# Designing an antibody Fv against a Fusobacterium cell surface protein

Target, a cell surface protein from Fusobacterium (possibly one domain of it): MMLVFWKVLGAISLFNLLKPNQNDSNLNYEIEELKEKVNYLERDKKRSELKKEIKNLKYNISKIDREIDNWDCGVEAPYFQNLCEEVAQLELKLFKLEHKLEHLDSYY

Starting antibody Fv: VH: EVQLVESGGGLVQPGGSLRLSCAASGFFILARIIHWVRQAPGKGLEWVAAIRPVFGEIYYADSVKGRFTISADTSKNTAYLQMNSLRAEDTAVYYCSRQRIFSPFDVWGQGTLVTVSS VL: DIQMTQSPSSLSASVGDRVTITCRASQDINNYLAWYQQKPGKAPKLLIYSATSLESGVPSRFSGSRSGTDFTLTISSLQPEDFATYYCQQLYSISTTFGQGTKVEIK

Structure prediction before any mutation:
């Protein structure tokens, strides 16, 4: 989406440069307005992708937690050890993603 | 039912030792972080130690480093706090509690009283 | 170490009053903060998690808010059963820390 959107905005900007201009102040204003819009949309896309990744990660963590909580074999089983290690690693990843999301939200 | 039960508190002389137990039921301590938190009479909550058994991660408050040892026996689903070189200021109710990383302590035991007095 | 500075240490209020308790973290802890209520002789009870989220079964008069490293617990209309001591706790590190506590007394 970002690459496609950037190509569209690039095409719009090029199109405006090819039209006759009445003065450079109007063109410069339009360029700055488009830059601001692109920056906003880029941040919005990153936020949306990150929220989706966080949601998927929370779902995966909850699936593993349910398997752990319903475990009815010995706790020394390698598979159970691996489940516990996996959920712990995913929780660390979630922490990093949530921290990244907070920094993106601070621009708004 | 998810439960934590502390035991092993009692009266001990300064310089003495005591071992507290935190028995878990309804969940596995291997997949969680187990904490000890103490509260001196009329005072606030003070974190003491934590263990994350799956990775063997152990953490201590500065006030107990070198004197206390936290451990876990995952086959018995029980965490322990070995308290050595006890001092009067260690007198407190000791709680154990459960945590998933970055989440609140959602299960607390009833507490066990440790009194360090001559 | 992450320090949690809680204030006030105690307060007296009447039933129906709006009560505000604050905690300040010594560094950024994101939203990894919890609020607990403790009554004499009992283990602490979770009220608020993730700085602003109300725990299941907790009355809606309790709310949490965050502004940077400043966190606030608010009781919108104090009830007789709210007479207790309240603690904040940072959960950013496994080496967690509690605020000093706020004793709420009903006049």
């Amino acid at each position: 989406m970002m690459l496609v959107f950037w190509k569209v905005l690039g095409a719009i900007s090029l199109f405006n440069l090819l039209k006759p201009n009445q003065n450079d102040s109007n063109l410069n204003y339009e360029i700055e307005e488009l830059k601001e819009k692109v920056n906003y949309l880029e941040r919005d896309k990153k936020r949306s992708e990150l929220k989706k990744e966080i949601k998927n990660l929370k779902y995966n963590i909850s699936k593993i937690d349910r398997e752990i909580d319903n475990w009815d074999c010995g706790v020394e089983a390698p598979y159970f050890q691996n489940l516990c290690e996996e959920v712990a690693q995913l929780e660390l990843k979630l922490f990093k993603l949530e921290h990244k999301l907070e920094h993106l939200d601070s621009y708004y | 039912e998810v439960q934590l039960v502390e035991s092993g508190g009692g009266l001990v002389q300064p310089g003495g030792s005591l071992r507290l137990s935190c028995a878990a039921s309804g969940f596995f301590i291997l997949a969680r972080i187990i904490h000890w938190v103490r509260q001196a009479p009329g005072k606030g909550l003070e974190w003491v130690a934590a263990i994350r058994p799956v990775f063997g991660e152990i953490y201590y408050a500065d006030s107990v480093k070198g004197r206390f040892t936290i451990s876990a026996d995952t086959s018995k689903n029980t965490a322990y706090l070995q308290m050595n070189s006890l001092r009067a200021e260690d007198t407190a109710v000791y709680y154990c509690s459960r945590q998933r990383i970055f989440s609140p302590f959602d299960v607390w035991g009833q507490g066990t009283l440790v009194t360090v007095s001559s | 170490d992450i320090q949690m500075t809680q204030s006030p240490s105690s307060l007296s209020a009447s039933v129906g009053d709006r009560v505000t308790i604050t905690c300040r973290a010594s560094q950024d802890i994101n939203n990894y903060l919890a609020w607990y209520q403790q009554k004499p002789g009992k283990a602490p009870k979770l009220l608020i998690y993730s700085a602003t989220s109300l725990e299941s079964g907790v009355p809606s008069r309790f709310s949490g808010s965050r502004s940077g490293t400043d966190f606030t617990l608010t009781i919108s209309s104090l009830q007789p059963e709210d007479f207790a001591t309240y603690y904040c706790q940072q959960l950013y590190s496994i080496s967690t820390t509690f605020g000093q506590g706020t004793k709420v007394e009903i006049k």

The site is mostly helical. Target Ile68, Trp71, Val75, Phe80 and Cys84 form a hydrophobic patch facing heavy CDR-H1, while acidic Asp65 and Glu91 meet heavy-chain arginines. Farther along the target, Phe95, Glu98 and Glu102 face the light chain.

Numbering is sequential along each chain and follows no antibody scheme. Antibody residues are marked heavy or light, and all others belong to the target. Each trial alters the best design so far, called the parent. Every structure and every effect on binding described here is computed, not measured.

## The heavy-chain loops

Trial 1. What does heavy R100K/F102V do in CDR-H3?

Prediction: The pair is neutral, and the parent stays. Heavy Lys100 keeps the arginine's salt bridge to Asp65 but loses its contacts with Glu91. Heavy Val102 rests on Phe95 as the phenylalanine does, and light Asn30 gains a hydrogen bond to the Glu98 backbone. Preserving a positive charge and a hydrophobic contact appears sufficient here.

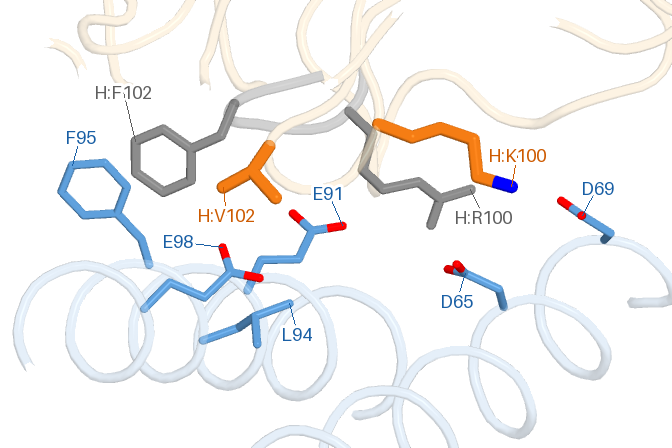
Heavy R100K/F102V near target Asp65, Glu91 and Phe95, with old side chains gray, new ones orange and target residues blue. Only one of the repeated predictions is pictured each time, with dashes for its possible hydrogen bonds; a bond that most other predictions lack is treated as absent in the text.

Trial 2. How does heavy F28M/F55V fare?

Prediction: It is deleterious. In CDR-H1, heavy Met28 still reaches Val75 and Phe80 but loses Trp71. In CDR-H2, heavy Val55 gives up the ring's packing against Glu85, Ala88 and Gln89. Heavy Arg100 also stops packing against Glu91. The replacements probably cover too little surface.

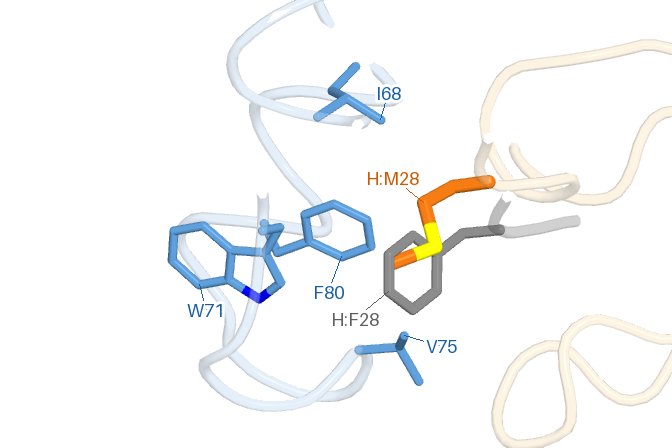
Heavy F28M beside target Trp71, Val75 and Phe80.

Trial 3. What follows from heavy V54I/R100W?

Prediction: The effect is strongly deleterious. In the parent, heavy Val54 lies against Cys84 and Glu85, and heavy Arg100 bridges Asp65 and Glu91. The variant cannot be placed reliably on the target, so its contacts are unknown. A bulky, uncharged tryptophan plausibly suits those two acids poorly.

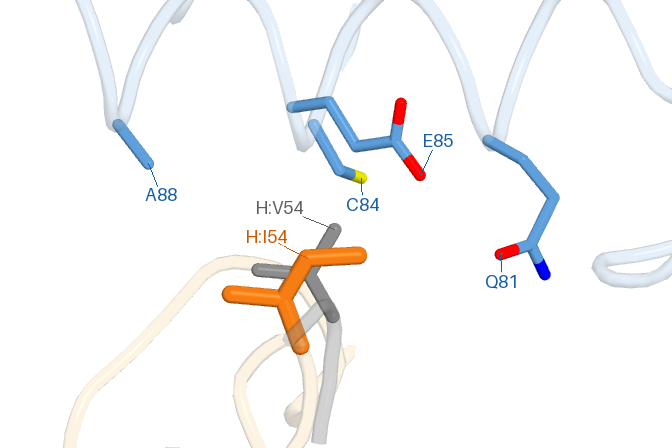
Heavy V54I near target Cys84 and Glu85.

Trial 4. What is the effect of heavy R52L/V54K in CDR-H2?

Prediction: This pair is also strongly deleterious, and no dependable model of the complex emerges. Leucine cannot make heavy Arg52's salt bridge to Glu91, and lysine puts a long, charged chain where heavy Val54 fits against Cys84 and Glu85. Either could be responsible.

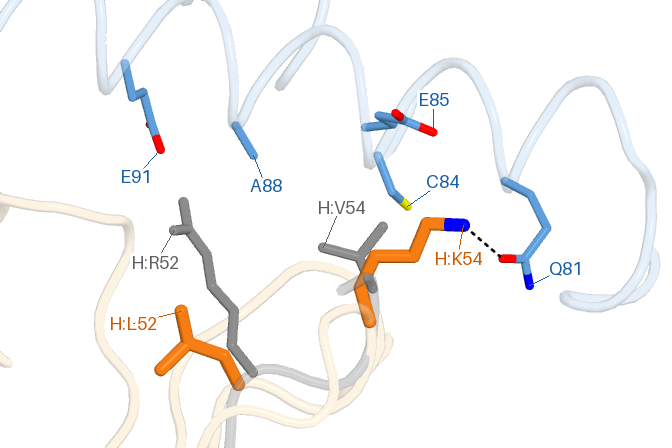
Heavy R52L/V54K with target Cys84, Glu85 and Glu91.

## CDR-H1 and CDR-L1

Trial 5. What happens with heavy F28Y/light N30D?

Prediction: The combination is beneficial and becomes the parent. Heavy Tyr28 preserves the ring's contacts with Trp71, Val75 and Phe80 and adds a hydrogen bond to the Trp71 backbone. Light Asp30 trades the asparagine's hydrogen bond to Glu102 for bonds to His99 and His103, and light Asp28 also bonds to His103. These gains seem to outweigh light Asp30 lying against the like-charged Glu102, though neither change can be credited alone.

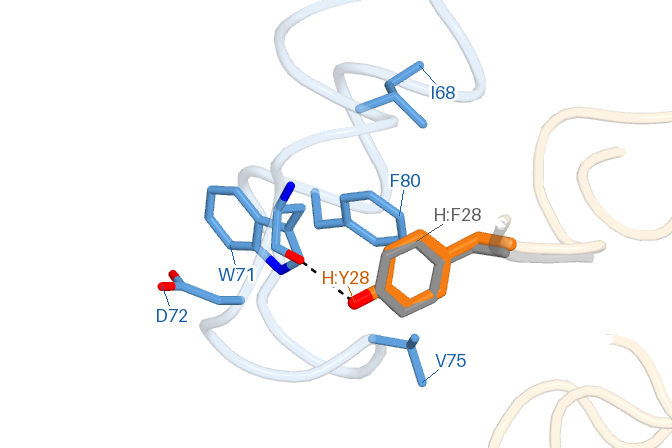
Heavy F28Y beside target Trp71, Val75 and Phe80.

Trial 6. What does heavy R32H do on its own?

Prediction: It is beneficial and is carried forward. Heavy Arg32 forms salt bridges with Asp65 and Asp69, whereas the histidine has no lasting contact, and heavy Ala31 also loses touch with Cys84. These losses do not explain the improvement.

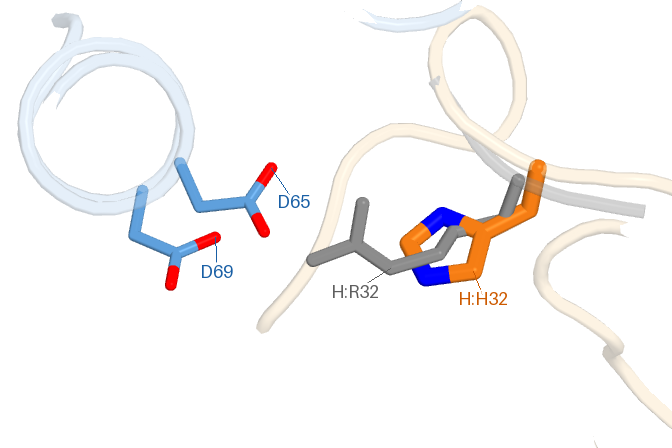
Heavy R32H with target Asp65 and Asp69.

## CDR-H3 and the two ends of the site

Trial 7. How does heavy F102D/light D28N compare with the parent?

Prediction: It is strongly deleterious. Heavy Asp102 gives up the phenylalanine's packing against Phe95 and brings a negative charge near Glu98. Light Asn28 only grazes His103, losing the hydrogen bond. Heavy Arg52 gains a bond to the Ala88 backbone and heavy Arg100 packs against Glu91, but lost hydrophobic contact and charge repulsion probably count for more.

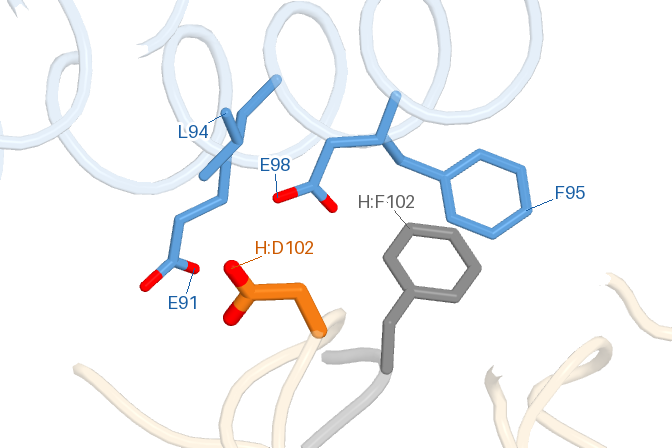
Heavy F102D near target Phe95 and Glu98.

Trial 8. What comes of heavy L30Y/R100I?

Prediction: A strongly deleterious result follows, with the antibody's placement left uncertain. Isoleucine cannot replace heavy Arg100's salt bridges to Asp65 and Glu91. Tyrosine may also be too large for the spot where heavy Leu30 meets Phe80, Gln81 and Cys84.

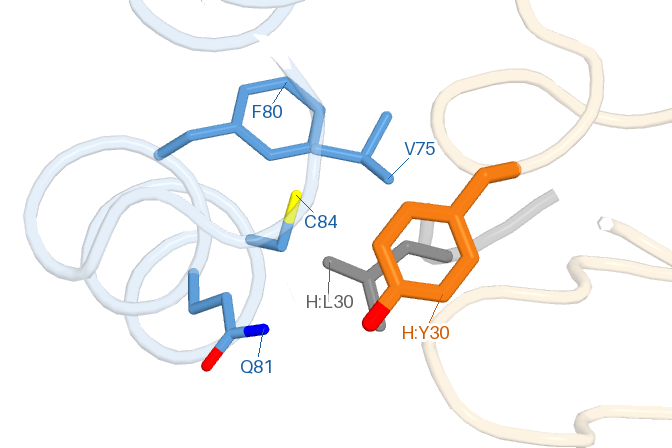
Heavy L30Y beside target Phe80, Gln81 and Cys84.

Trial 9. What about heavy R100K/light D28S?

Prediction: These changes are neutral and are not kept. Heavy Lys100 holds both of the arginine's salt bridges, to Asp65 and Glu91, again suggesting that charge is what matters. Light Ser28 loses the aspartate's hydrogen bond to His103, which therefore looks dispensable.

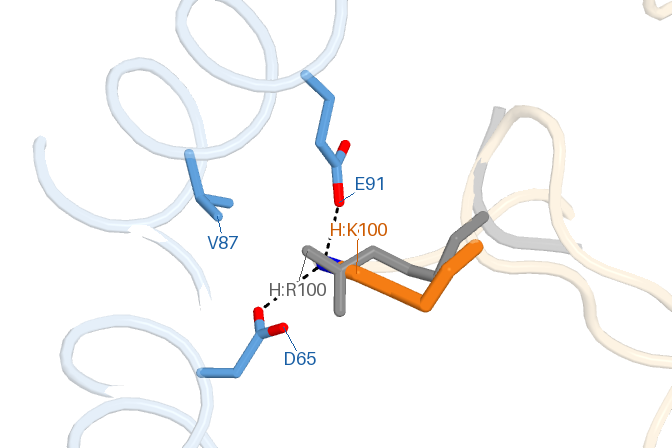
Heavy R100K with target Asp65, Val87 and Glu91.

Trial 10. What does light D28Y do alone?

Prediction: It is deleterious. The tyrosine loses the bond to His103 and only brushes His99 and Glu102, while light Asp30 loses its hydrogen bond to His99. Since serine also forgoes His103 in a neutral trial, the likelier cause is the large ring disturbing its neighbor.

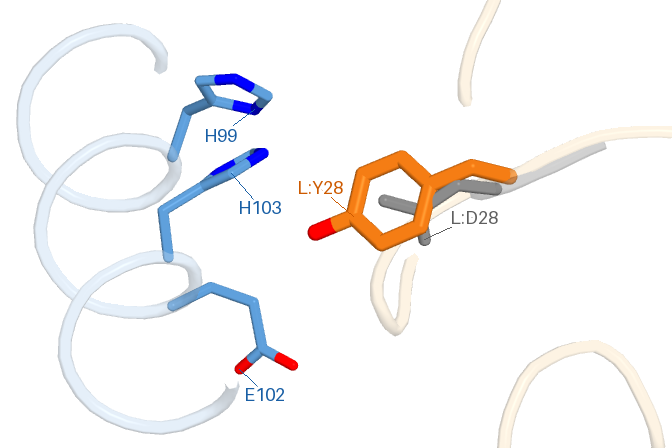
Light D28Y near target His99, Glu102 and His103.

## The aromatic contacts

Trial 11. How does the design respond to heavy Y28V/F55N?

Prediction: The pair is strongly deleterious, and its contacts cannot be modelled with confidence. In the parent, heavy Tyr28 covers Trp71, Val75 and Phe80, and heavy Phe55 lies against Ala88 and Gln89. As in trial 2, removing both rings probably sacrifices too much packing.

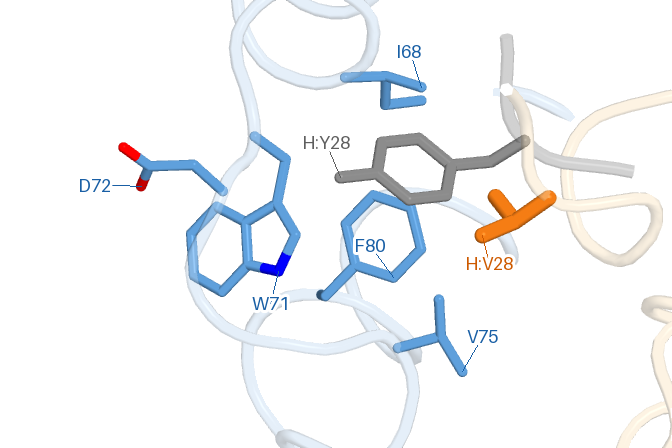
Heavy Y28V with target Trp71, Val75 and Phe80.

Trial 12. What does heavy Y28P/L30M do to CDR-H1?

Prediction: Its effect is strongly deleterious. Heavy Met30 retains the leucine's partners, Phe80, Gln81 and Cys84. Heavy Pro28 touches Ile68 and Phe80 but loses Val75 and both the packing and the hydrogen bond with Trp71. Proline, which can also reshape a loop, is the likelier cause, although it is not tested alone.

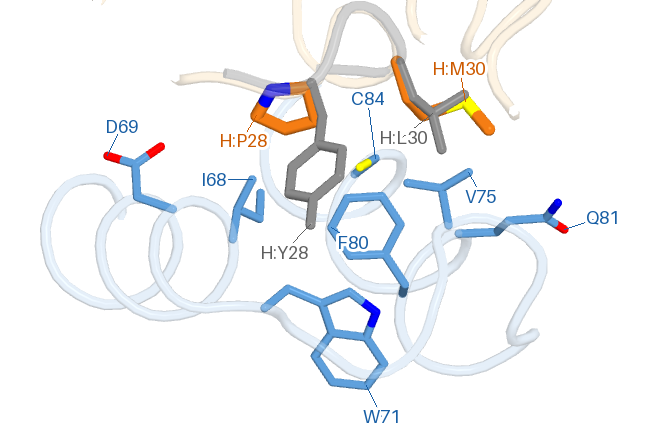
Heavy Y28P/L30M near target Ile68, Trp71, Phe80 and Cys84.

Trial 13. How does heavy F55M/light Y32S turn out?

Prediction: It is deleterious. Heavy Met55 keeps contact with Ala88 but not Gln89. Light Ser32 loses the tyrosine's packing against Phe95 and its hydrogen bond to Glu98, presumably because it is too short to reach them.

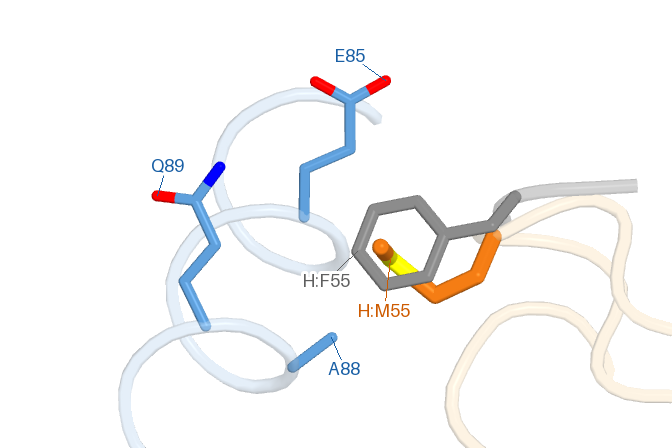
Heavy F55M beside target Glu85, Ala88 and Gln89.

Trial 14. What is the effect of heavy R100Y/F102L?

Prediction: Together they are strongly deleterious, leaving no trustworthy arrangement of the complex. Leucine might plausibly replace heavy Phe102 against Phe95, as valine does in trial 1. Suspicion therefore falls more on removing heavy Arg100's charge from between Asp65 and Glu91.

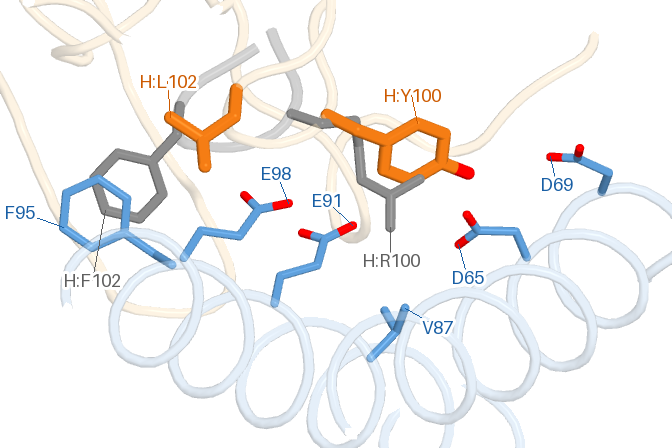
Heavy R100Y/F102L with target Asp65, Glu91 and Phe95.

Trial 15. What happens with heavy I101L/light Y32R?

Prediction: The pair is beneficial and gives the new parent. Heavy Leu101 keeps the isoleucine's contact with Glu91 and also reaches Leu92, while heavy Arg100 regains its packing against Glu91. Light Arg32 still lies on Phe95 but turns the tyrosine's hydrogen bond to Glu98 into a salt bridge. Arginine's long stem and charged tip seem suited to a ring beside an acid, though either change could supply the gain.

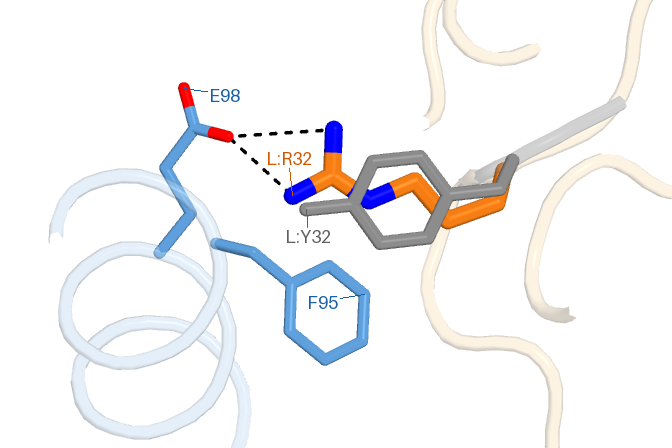
Light Y32R beside target Phe95 and Glu98.

## The rim and core of the interface

Trial 16. What does heavy G56N/light L91Y do?

Prediction: It is neutral, so the parent stands. Neither position, in CDR-H2 or CDR-L3, makes a persistent target contact before or after, which probably explains the indifference.

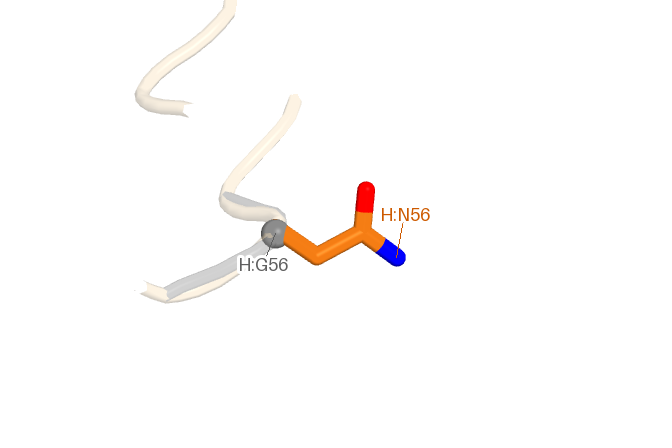
Heavy G56N, with no target residue close enough to be drawn.

Trial 17. How does heavy Y28F/L30V fare?

Prediction: The result is deleterious. Heavy Phe28 keeps the packing but lacks the hydroxyl for bonding to the Trp71 backbone. The shorter heavy Val30 holds Phe80 and loses Gln81 and Cys84. Both losses may contribute.

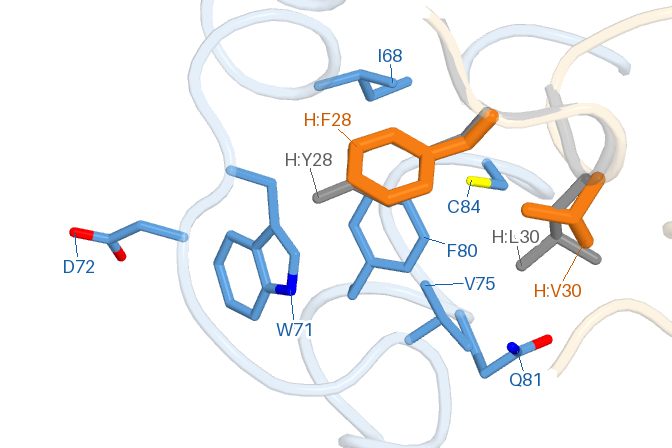
Heavy Y28F/L30V near target Trp71, Phe80, Gln81 and Cys84.

Trial 18. What follows from heavy R100Q/light R32Y?

Prediction: This combination is strongly deleterious. Heavy Gln100 still leans on Glu91 but forms no salt bridge with it or with Asp65. Light Tyr32 stays on Phe95 while its link to Glu98 reverts to a hydrogen bond. Removing two positive charges from this acidic surface is the likely cost.

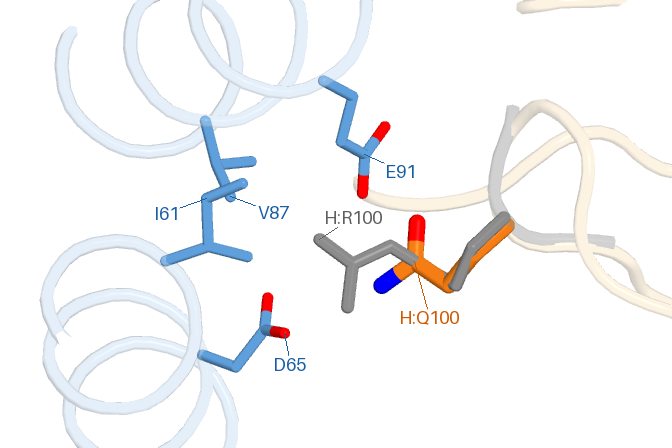
Heavy R100Q with target Asp65, Val87 and Glu91.

## The whole interface

The best design comes from trial 15. It carries heavy F28Y/R32H/I101L and light N30D/Y32R, has a confidently modelled interface, and is predicted to be far better than the start.

Its sequence: VH: EVQLVESGGGLVQPGGSLRLSCAASGFYILAHIIHWVRQAPGKGLEWVAAIRPVFGEIYYADSVKGRFTISADTSKNTAYLQMNSLRAEDTAVYYCSRQRLFSPFDVWGQGTLVTVSS VL: DIQMTQSPSSLSASVGDRVTITCRASQDIDNRLAWYQQKPGKAPKLLIYSATSLESGVPSRFSGSRSGTDFTLTISSLQPEDFATYYCQQLYSISTTFGQGTKVEIK

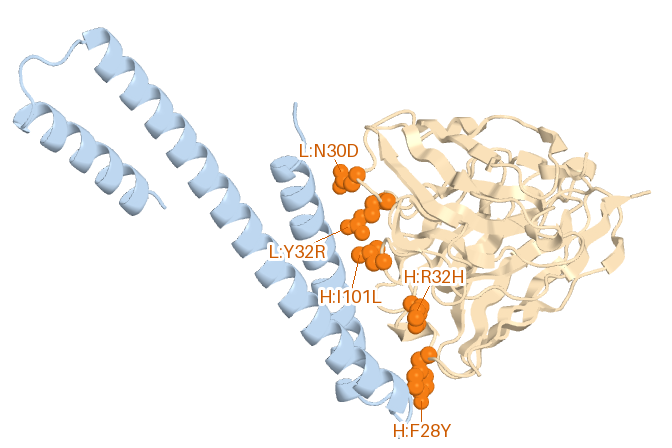
The whole final complex, with the target pale blue, the binder pale orange and side chains that differ from the start as orange spheres.

The predictions favor positive charges facing particular acids: heavy Arg100 between Asp65 and Glu91, where lysine also serves, and light Arg32 by Glu98. Heavy Arg52 and light framework Arg66 add salt bridges to Glu91 and Glu102, respectively. Not every salt bridge helps, since histidine is preferred to arginine at heavy position 32.

Around these charges, they favor broad hydrophobic contact. Heavy Tyr28 and heavy Leu30 cover the patch around Phe80, heavy Val54 and heavy Phe55 lie along the helix near Glu85, and heavy Leu101 reaches Leu92. Phe95 takes a hydrophobic side chain at heavy position 102, alongside light Tyr92. At the polar end, light Asp30 bonds to His99.

Most of this evidence comes from paired changes, so single-position rules are inferences. The predictions argue against an uncharged residue at heavy position 100, an acid at heavy position 102, a bulky ring at light position 28, a short side chain at light position 32, and removing the aromatic rings at heavy positions 28 and 55.